Designing a minibinder against a PIG-L deacetylase family protein

A phenylalanine on an exposed strand marks this site on the target, a PIG-L deacetylase family protein from an uncultured Desulfobacter species. The starting binder, 67 residues long, pairs its second strand with that strand and lays its first helix against a neighbouring target helix.

Target sequence: MNILVVAPHMDDEVLGPGGTIRHHALQGDSVHVCYIADRVYNHKTNSLQINQDRANASKATELLGVSDLTFLGLPDERLDGFVQDILIPLEDCFNRVDPDWLYVCHGGDLNQDHRATFHATMIAARPAAQKKLSKILCYEVPSSTDQAPPGGAMPFTPNVFIDITMHIDTKVDALRHYSDEMRPFPHPRSEKGVRALAATRGMQANIPAAEAFILLREIVR

Starting binder: MSFPFQSAKEQLHELLLALYRDALKAGDKDAAKDYLRQARAVKKSKPKKNSPGSAEINGRRIYFYPR

All structures here are computed, and every verdict on binding comes from assessing those models rather than from measurement. Each trial alters the baseline, the best design so far.

Trial 1. Binder M1, at the tip of the opening loop, has no steady contact with the target. Is M1Q predicted to favour or disfavour binding?

Result: It does neither. The glutamine only grazes target R78, probably too lightly to matter.

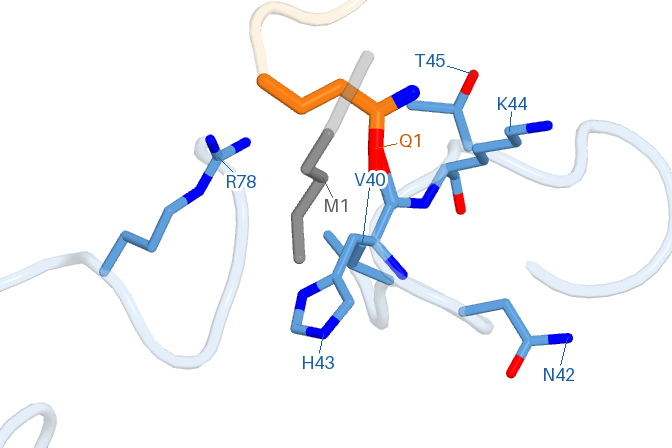
M1Q near target H43, T45 and R78, with the old side chain gray, the new one orange and target residues blue. Here and below, any dashes link polar atoms that lie close in one sampled model; the text follows the consensus of the predictions, so the two can differ.

Trial 2. Binder A18, in the first helix, rests on target N51. Binder Y65, in the second strand, pairs backbones with target F71, packs against T70, L72, P89 and D92, and hydrogen-bonds to D92 and R96. Would A18G with Y65L be expected to bind less well than the baseline?

Result: Yes, far less well. The glycine only brushes target Q52 and A55. The leucine keeps the backbone pairing and touches L72 and P89, but loses T70, D92 and R96. Removing the tyrosine's ring and hydroxyl may be costly, and glycine may loosen the helix, but the two effects cannot be separated.

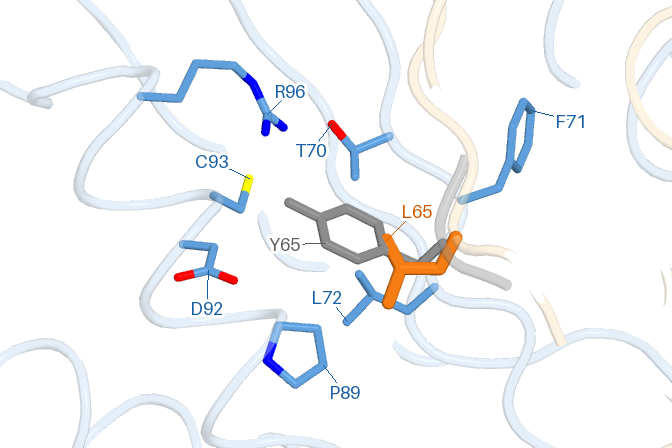
Y65L among target T70, L72, P89, D92 and R96.

Trial 3. Binder S2 has no lasting target contact, while R67, the binder's last residue, lies against target G73. What is the expected binding outcome of S2N with R67M?

Result: Probably unchanged binding. The asparagine stays free and the methionine still lies against G73, suggesting that a long side chain can serve here without a charge. Binder F3 loses touch with target T45 at no evident cost.

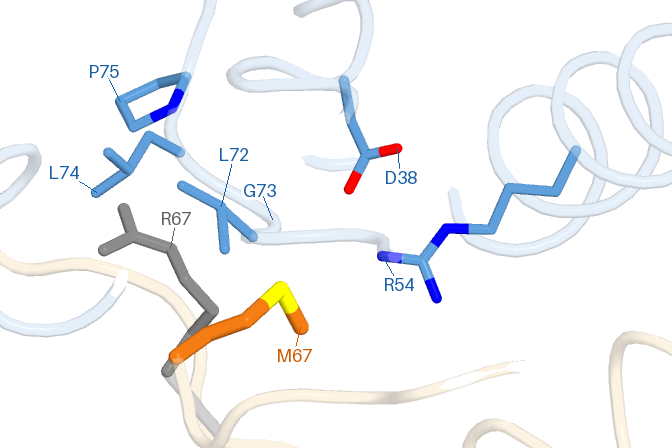
R67M near target D38, R54 and G73.

Trial 4. Binder M1 has no regular partner on the target. Does M1S leave predicted binding unchanged?

Result: Yes, unchanged. Serine finds no partner either, so the identity of this terminal residue seems to matter little.

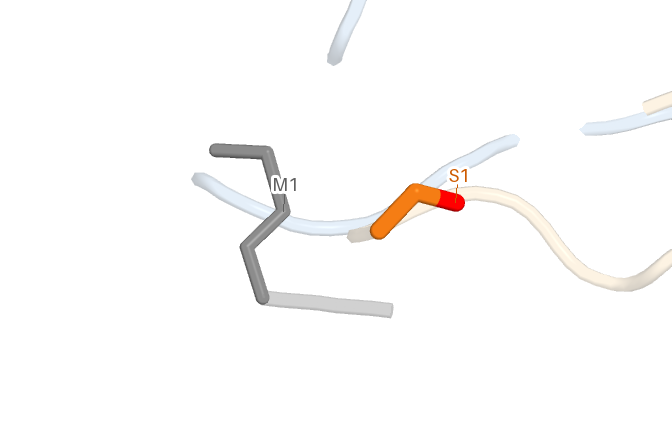
M1S, with the old binder laid onto the new pose and no target residue close enough to draw.

Trial 5. Binder Q11, in the first helix, hydrogen-bonds to target R54. Does Q11N leave the predicted affinity intact?

Result: No, it drops sharply. Asparagine still bonds to R54, and the lost contact between binder F3 and target T45 also disappears in harmless trials, so the contacts do not explain the drop. Possibly the shorter side chain strains to reach R54, or asparagine suits the helix less well.

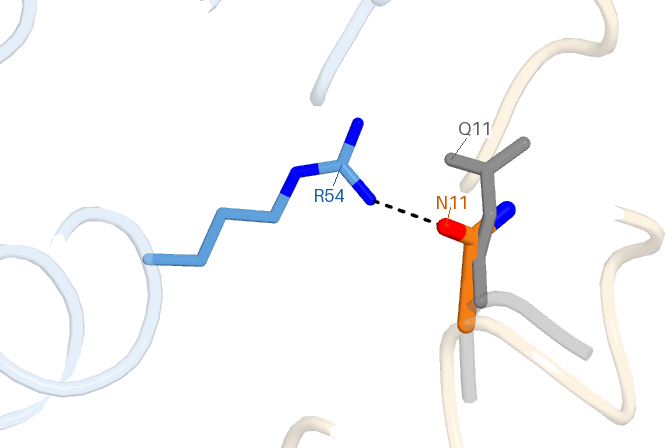
Q11N beside target R54.

Trial 6. Binder P4, in the opening loop, sits against target T45. Does the model suggest that P4I favours or disfavours binding?

Result: It does neither. The isoleucine makes no steady contact, and binder F3 also leaves T45. Packing against that threonine appears dispensable.

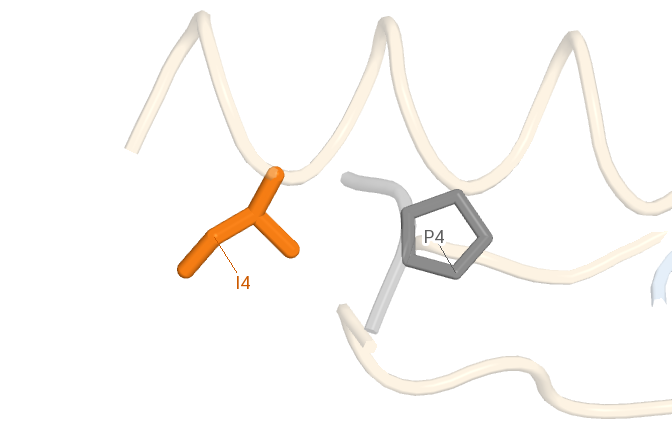
P4I, with the old binder laid onto the new pose and no target residue near enough to show.

Trial 7. Binder L19, in the first helix, meets target A55, and binder F64, in the second strand, meets target F71. Would L19F with F64Y be predicted to bind less well than the baseline?

Result: Yes, much less well. The new phenylalanine spreads over target A55, S58 and K59, while the tyrosine only skims R54 and F71. The larger ring might prop the helices apart, or the added hydroxyl might spoil the nonpolar fit against F71. Either or both could be responsible.

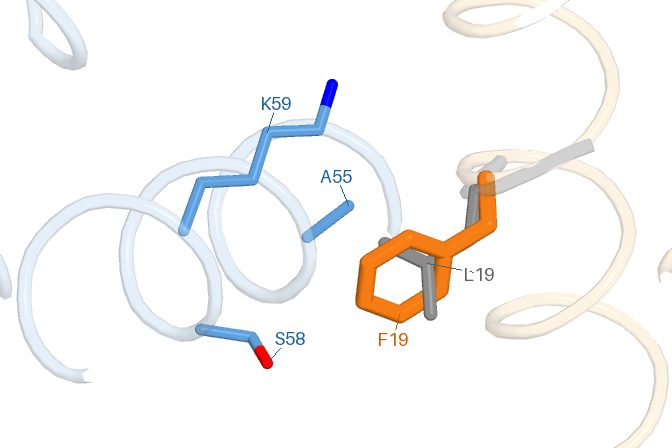
L19F facing target A55, S58 and K59.

Trial 8. Binder R61, in the second strand, forms a backbone hydrogen bond with target L69. What outcome is expected from R61L?

Result: Probably greatly diminished binding. Leucine keeps that pairing and adds a backbone hydrogen bond to target D68, while binder Y63 loses its packing on D68. These shifts hardly explain so large a loss. Perhaps the arginine's positive charge suits the nearby acidic D68.

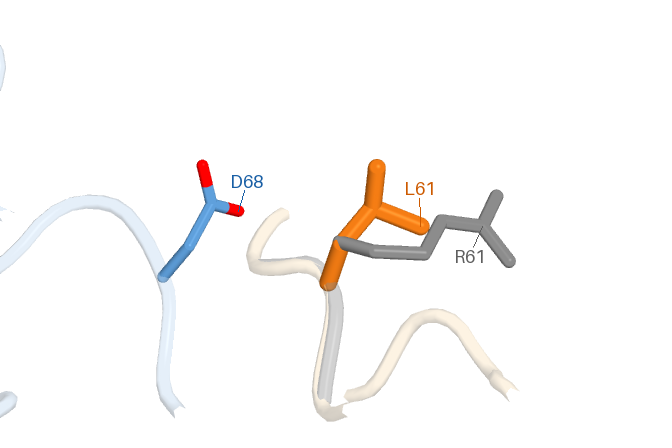
R61L beside target D68.

Trial 9. Binder F3 packs against target T45 and P75, and binder N58, in the loop before the second strand, grazes target E62. Do F3E and N58Y together leave computed binding unchanged?

Result: No, binding goes down. The glutamate leaves P75 and scarcely reaches T45, and the tyrosine finds no steady partner. Binder R60 also loses its bond to the backbone of target V66. Replacing a ring on proline with a charged group is a plausible cause, though N58Y may contribute.

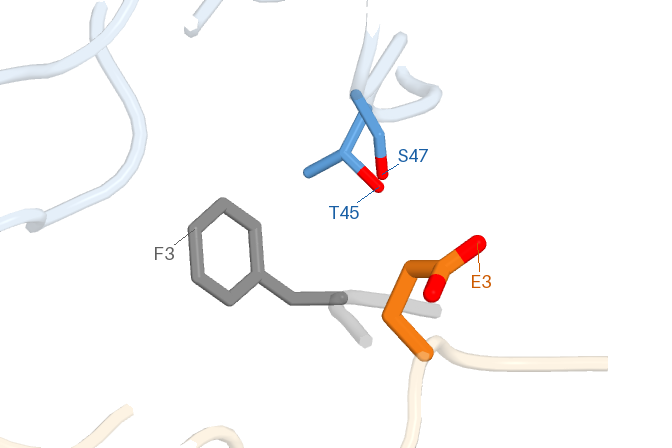
F3E near target T45 and S47, with the old binder laid onto the new pose.

Trial 10. The ring of binder F3 lies on target T45 and P75. Is the modelled affinity intact after F3Y alone?

Result: Yes, affinity is intact. Tyrosine stays on P75 and hydrogen-bonds to target D38 and the backbone of G73. The new bonds bring no clear gain, perhaps because they only replace bonds to water.

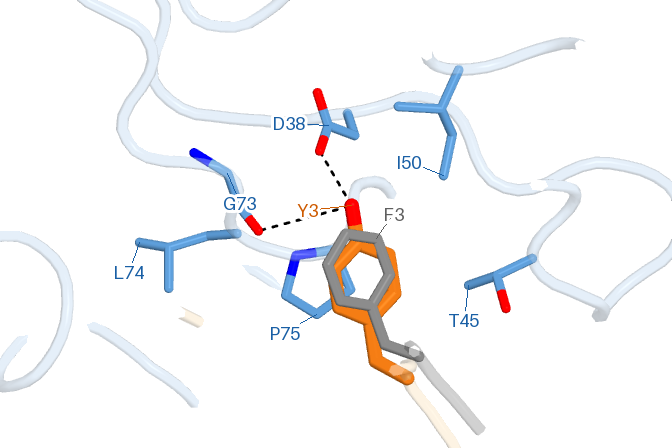
F3Y among target D38, T45, G73 and P75.

Trial 11. Binder F3 touches target T45 and P75. Binder R60, in the second strand, hydrogen-bonds to target S58, T61 and the backbone of V66, and packs against E62 and S67. Is F3Y with R60I expected to favour or disfavour binding?

Result: It does neither. The tyrosine bonds to target D38 and touches T45. The isoleucine gives up the arginine's hydrogen bonds and packs against target E62, D68 and L69, while binder R61 gains backbone pairing with S67. Since F3Y alone is neutral, these contacts may compensate for the lost bonds.

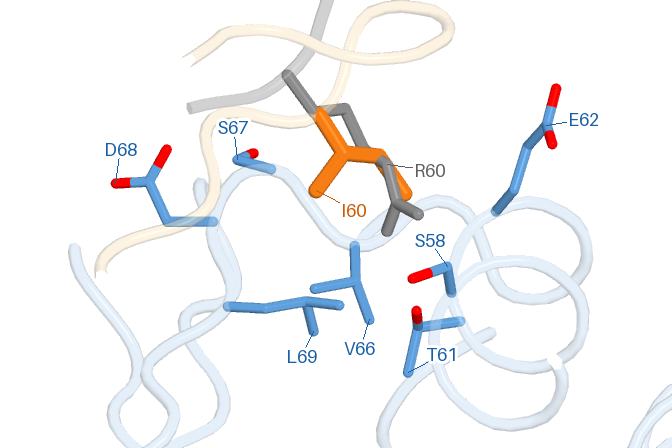
R60I among target S58, T61, E62, D68 and L69.

Trial 12. Binder E14, in the first helix, leans on target N51. Would the E14Q variant be predicted to bind less well than the baseline?

Result: No, about as well. Glutamine has a similar shape and keeps the N51 contact, so the negative charge seems unnecessary in this design.

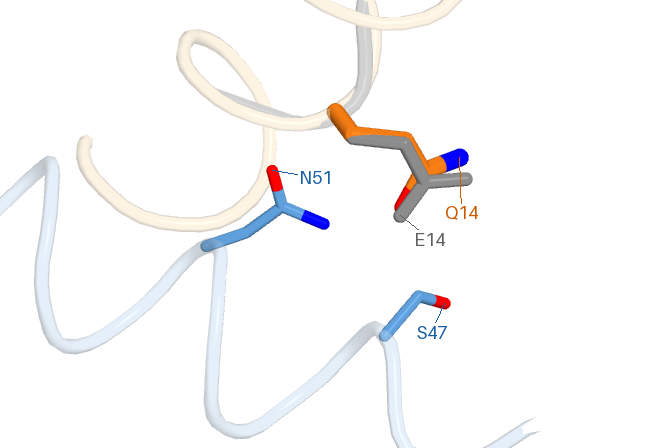
E14Q near target S47 and N51.

Trial 13. Binder A18 places its methyl group against target N51. What is the expected binding outcome of A18L?

Result: Probably severely diminished binding. The model no longer places the binder on the target with confidence, so no new contacts can be trusted. The likely explanation is that the helices lie too close here to admit a leucine.

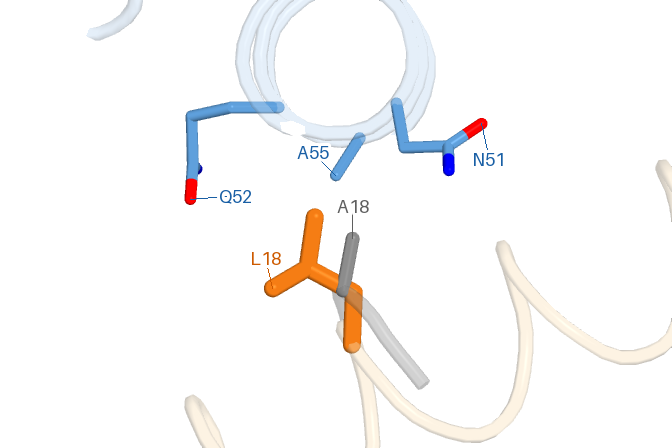
A18L with target N51, Q52 and A55.

Trial 14. Binder Y63, in the second strand, pairs backbones with target L69 and F71 and packs against D68, T70 and R96. Does Y63W leave predicted binding unchanged?

Result: No, binding goes up, and Y63W enters the baseline. Tryptophan keeps the pairing and the packing on T70 and R96, though not on D68. Elsewhere, binder F3 reaches target V40 and binder R61 gains a backbone hydrogen bond to D68. The broader ring may cover the threonine and arginine more fully, and its electron-rich face suits a positive neighbour.

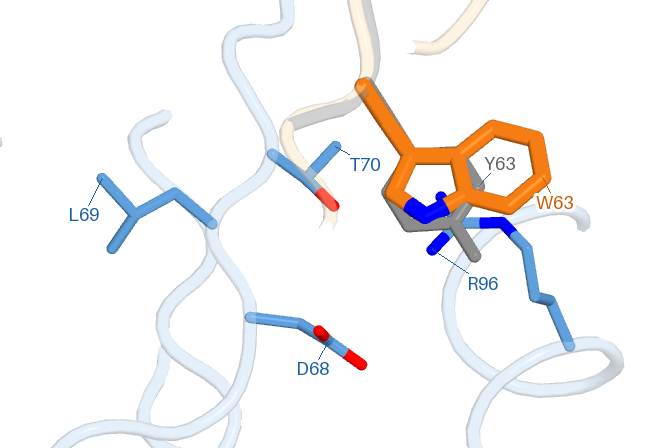
Y63W with target D68, L69, T70 and R96.

Trial 15. Binder L19 covers target A55. Does L19A leave the predicted affinity of the new baseline intact?

Result: No, it falls steeply, and no reliable bound arrangement emerges. An alanine facing another alanine probably leaves a gap where leucine supplied nonpolar packing.

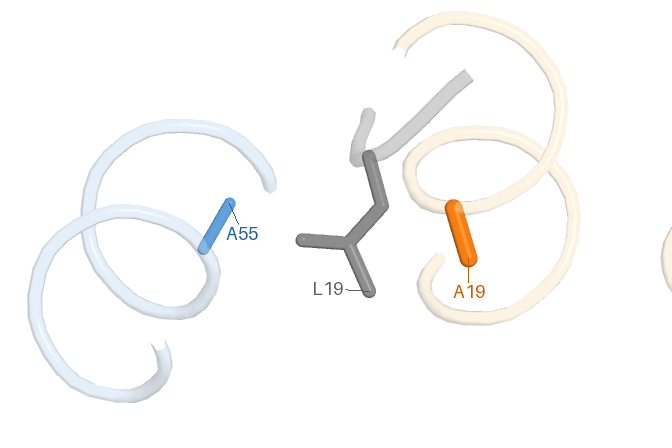
L19A opposite target A55.

Trial 16. Binder L15, in the first helix, packs against target R54 and A55. In the model, does L15V favour or disfavour binding?

Result: It strongly disfavours binding. Valine still touches R54 but loses A55. It probably fills too little of the space between the helices, and its branching close to the backbone is less suited to a helix.

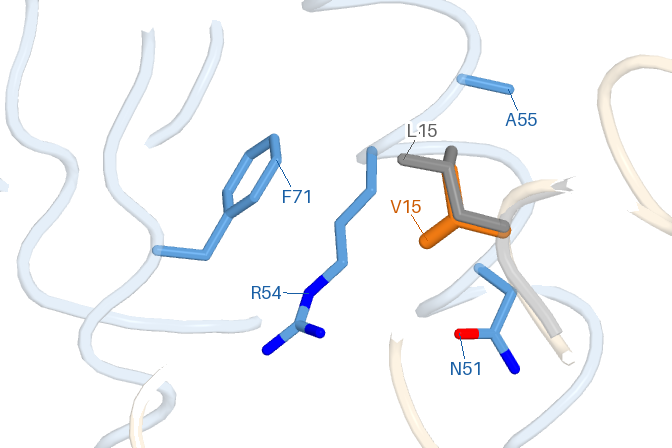
L15V near target N51, R54, A55 and F71.

Trial 17. Binder L15 rests on target R54 and A55, and binder N58 makes only slight contact with target E62. Would L15F with N58R be expected to bind less well than the baseline?

Result: No, it would bind better, and both changes join the baseline. The phenylalanine packs against target R54 and S58, and the arginine forms a salt bridge with E62. Binder E14 now hydrogen-bonds to target S47 and N51, although binder R60 loses its bond to V66. Fuller packing and the charge pair are both plausible reasons, but neither change is tested alone.

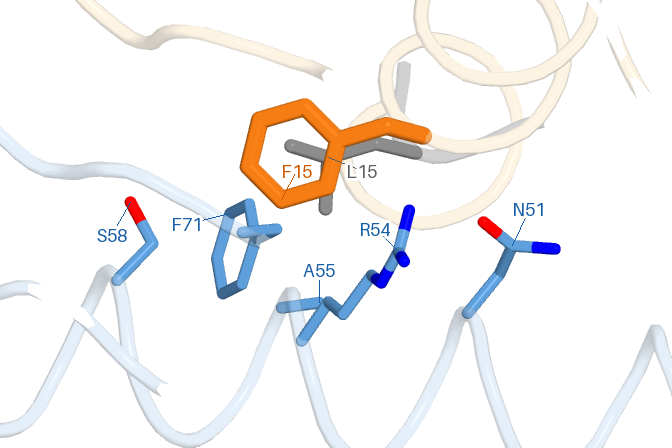
L15F among target N51, R54, A55, S58 and F71.

Trial 18. Binder F3 now lies against target V40 and P75, while binder Y20, in the first helix, has no steady target contact. What is expected of F3Y with Y20H?

Result: Probably unchanged binding. The new tyrosine keeps P75 and bonds to the backbone of target G73, and binder R60 regains its bond to V66. The histidine stays clear of the target. Once again, a hydroxyl at position 3 seems to add little.

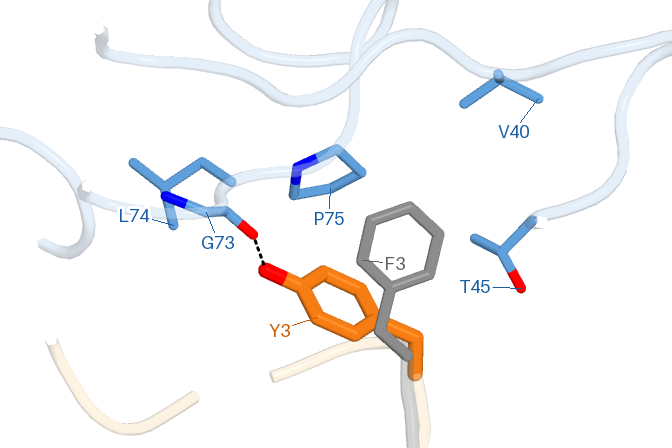
F3Y with target V40, G73 and P75.

The best design overall comes from trial 17 and carries L15F, N58R and Y63W. It is predicted to bind better than the start, with a confidently modelled interface.

Final binder: MSFPFQSAKEQLHEFLLALYRDALKAGDKDAAKDYLRQARAVKKSKPKKNSPGSAEIRGRRIWFYPR

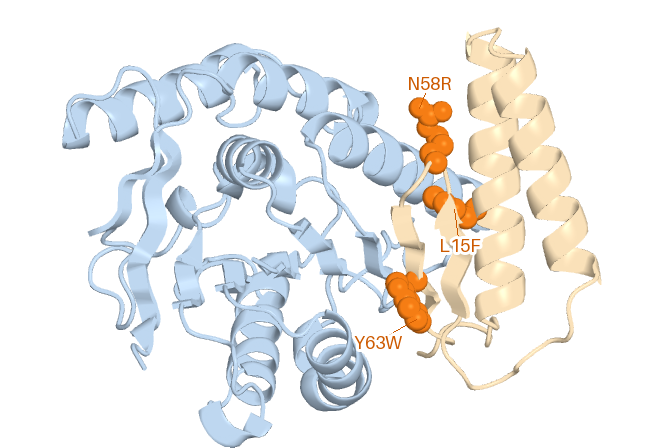
The final complex, with the target pale blue, the binder pale orange and side chains that differ from the start as orange spheres.

What does this target want from a binder? The predictions favour a strand paired with target L69 and F71, with tryptophan at binder position 63 over target T70 and R96, and arginine rather than leucine at 61. They also support keeping binder F64 against target F71 and binder Y65 bonded to D92 and R96, though replacements for these are tested only alongside other changes.

On the binder's helix, the predictions favour glutamine at 11 for target R54, a large nonpolar side chain at 15, alanine at 18 and leucine at 19 over target A55. Phenylalanine at 15 does best, in combination with an arginine at 58 that pairs with target E62. Binder position 3 accepts phenylalanine or tyrosine against target P75, and positions 1, 2, 4, 14, 20, 60 and 67 tolerate the replacements tried. The changes to avoid, by these predictions, are shortening the side chains at 11, 15 or 19 and adding bulk at 18.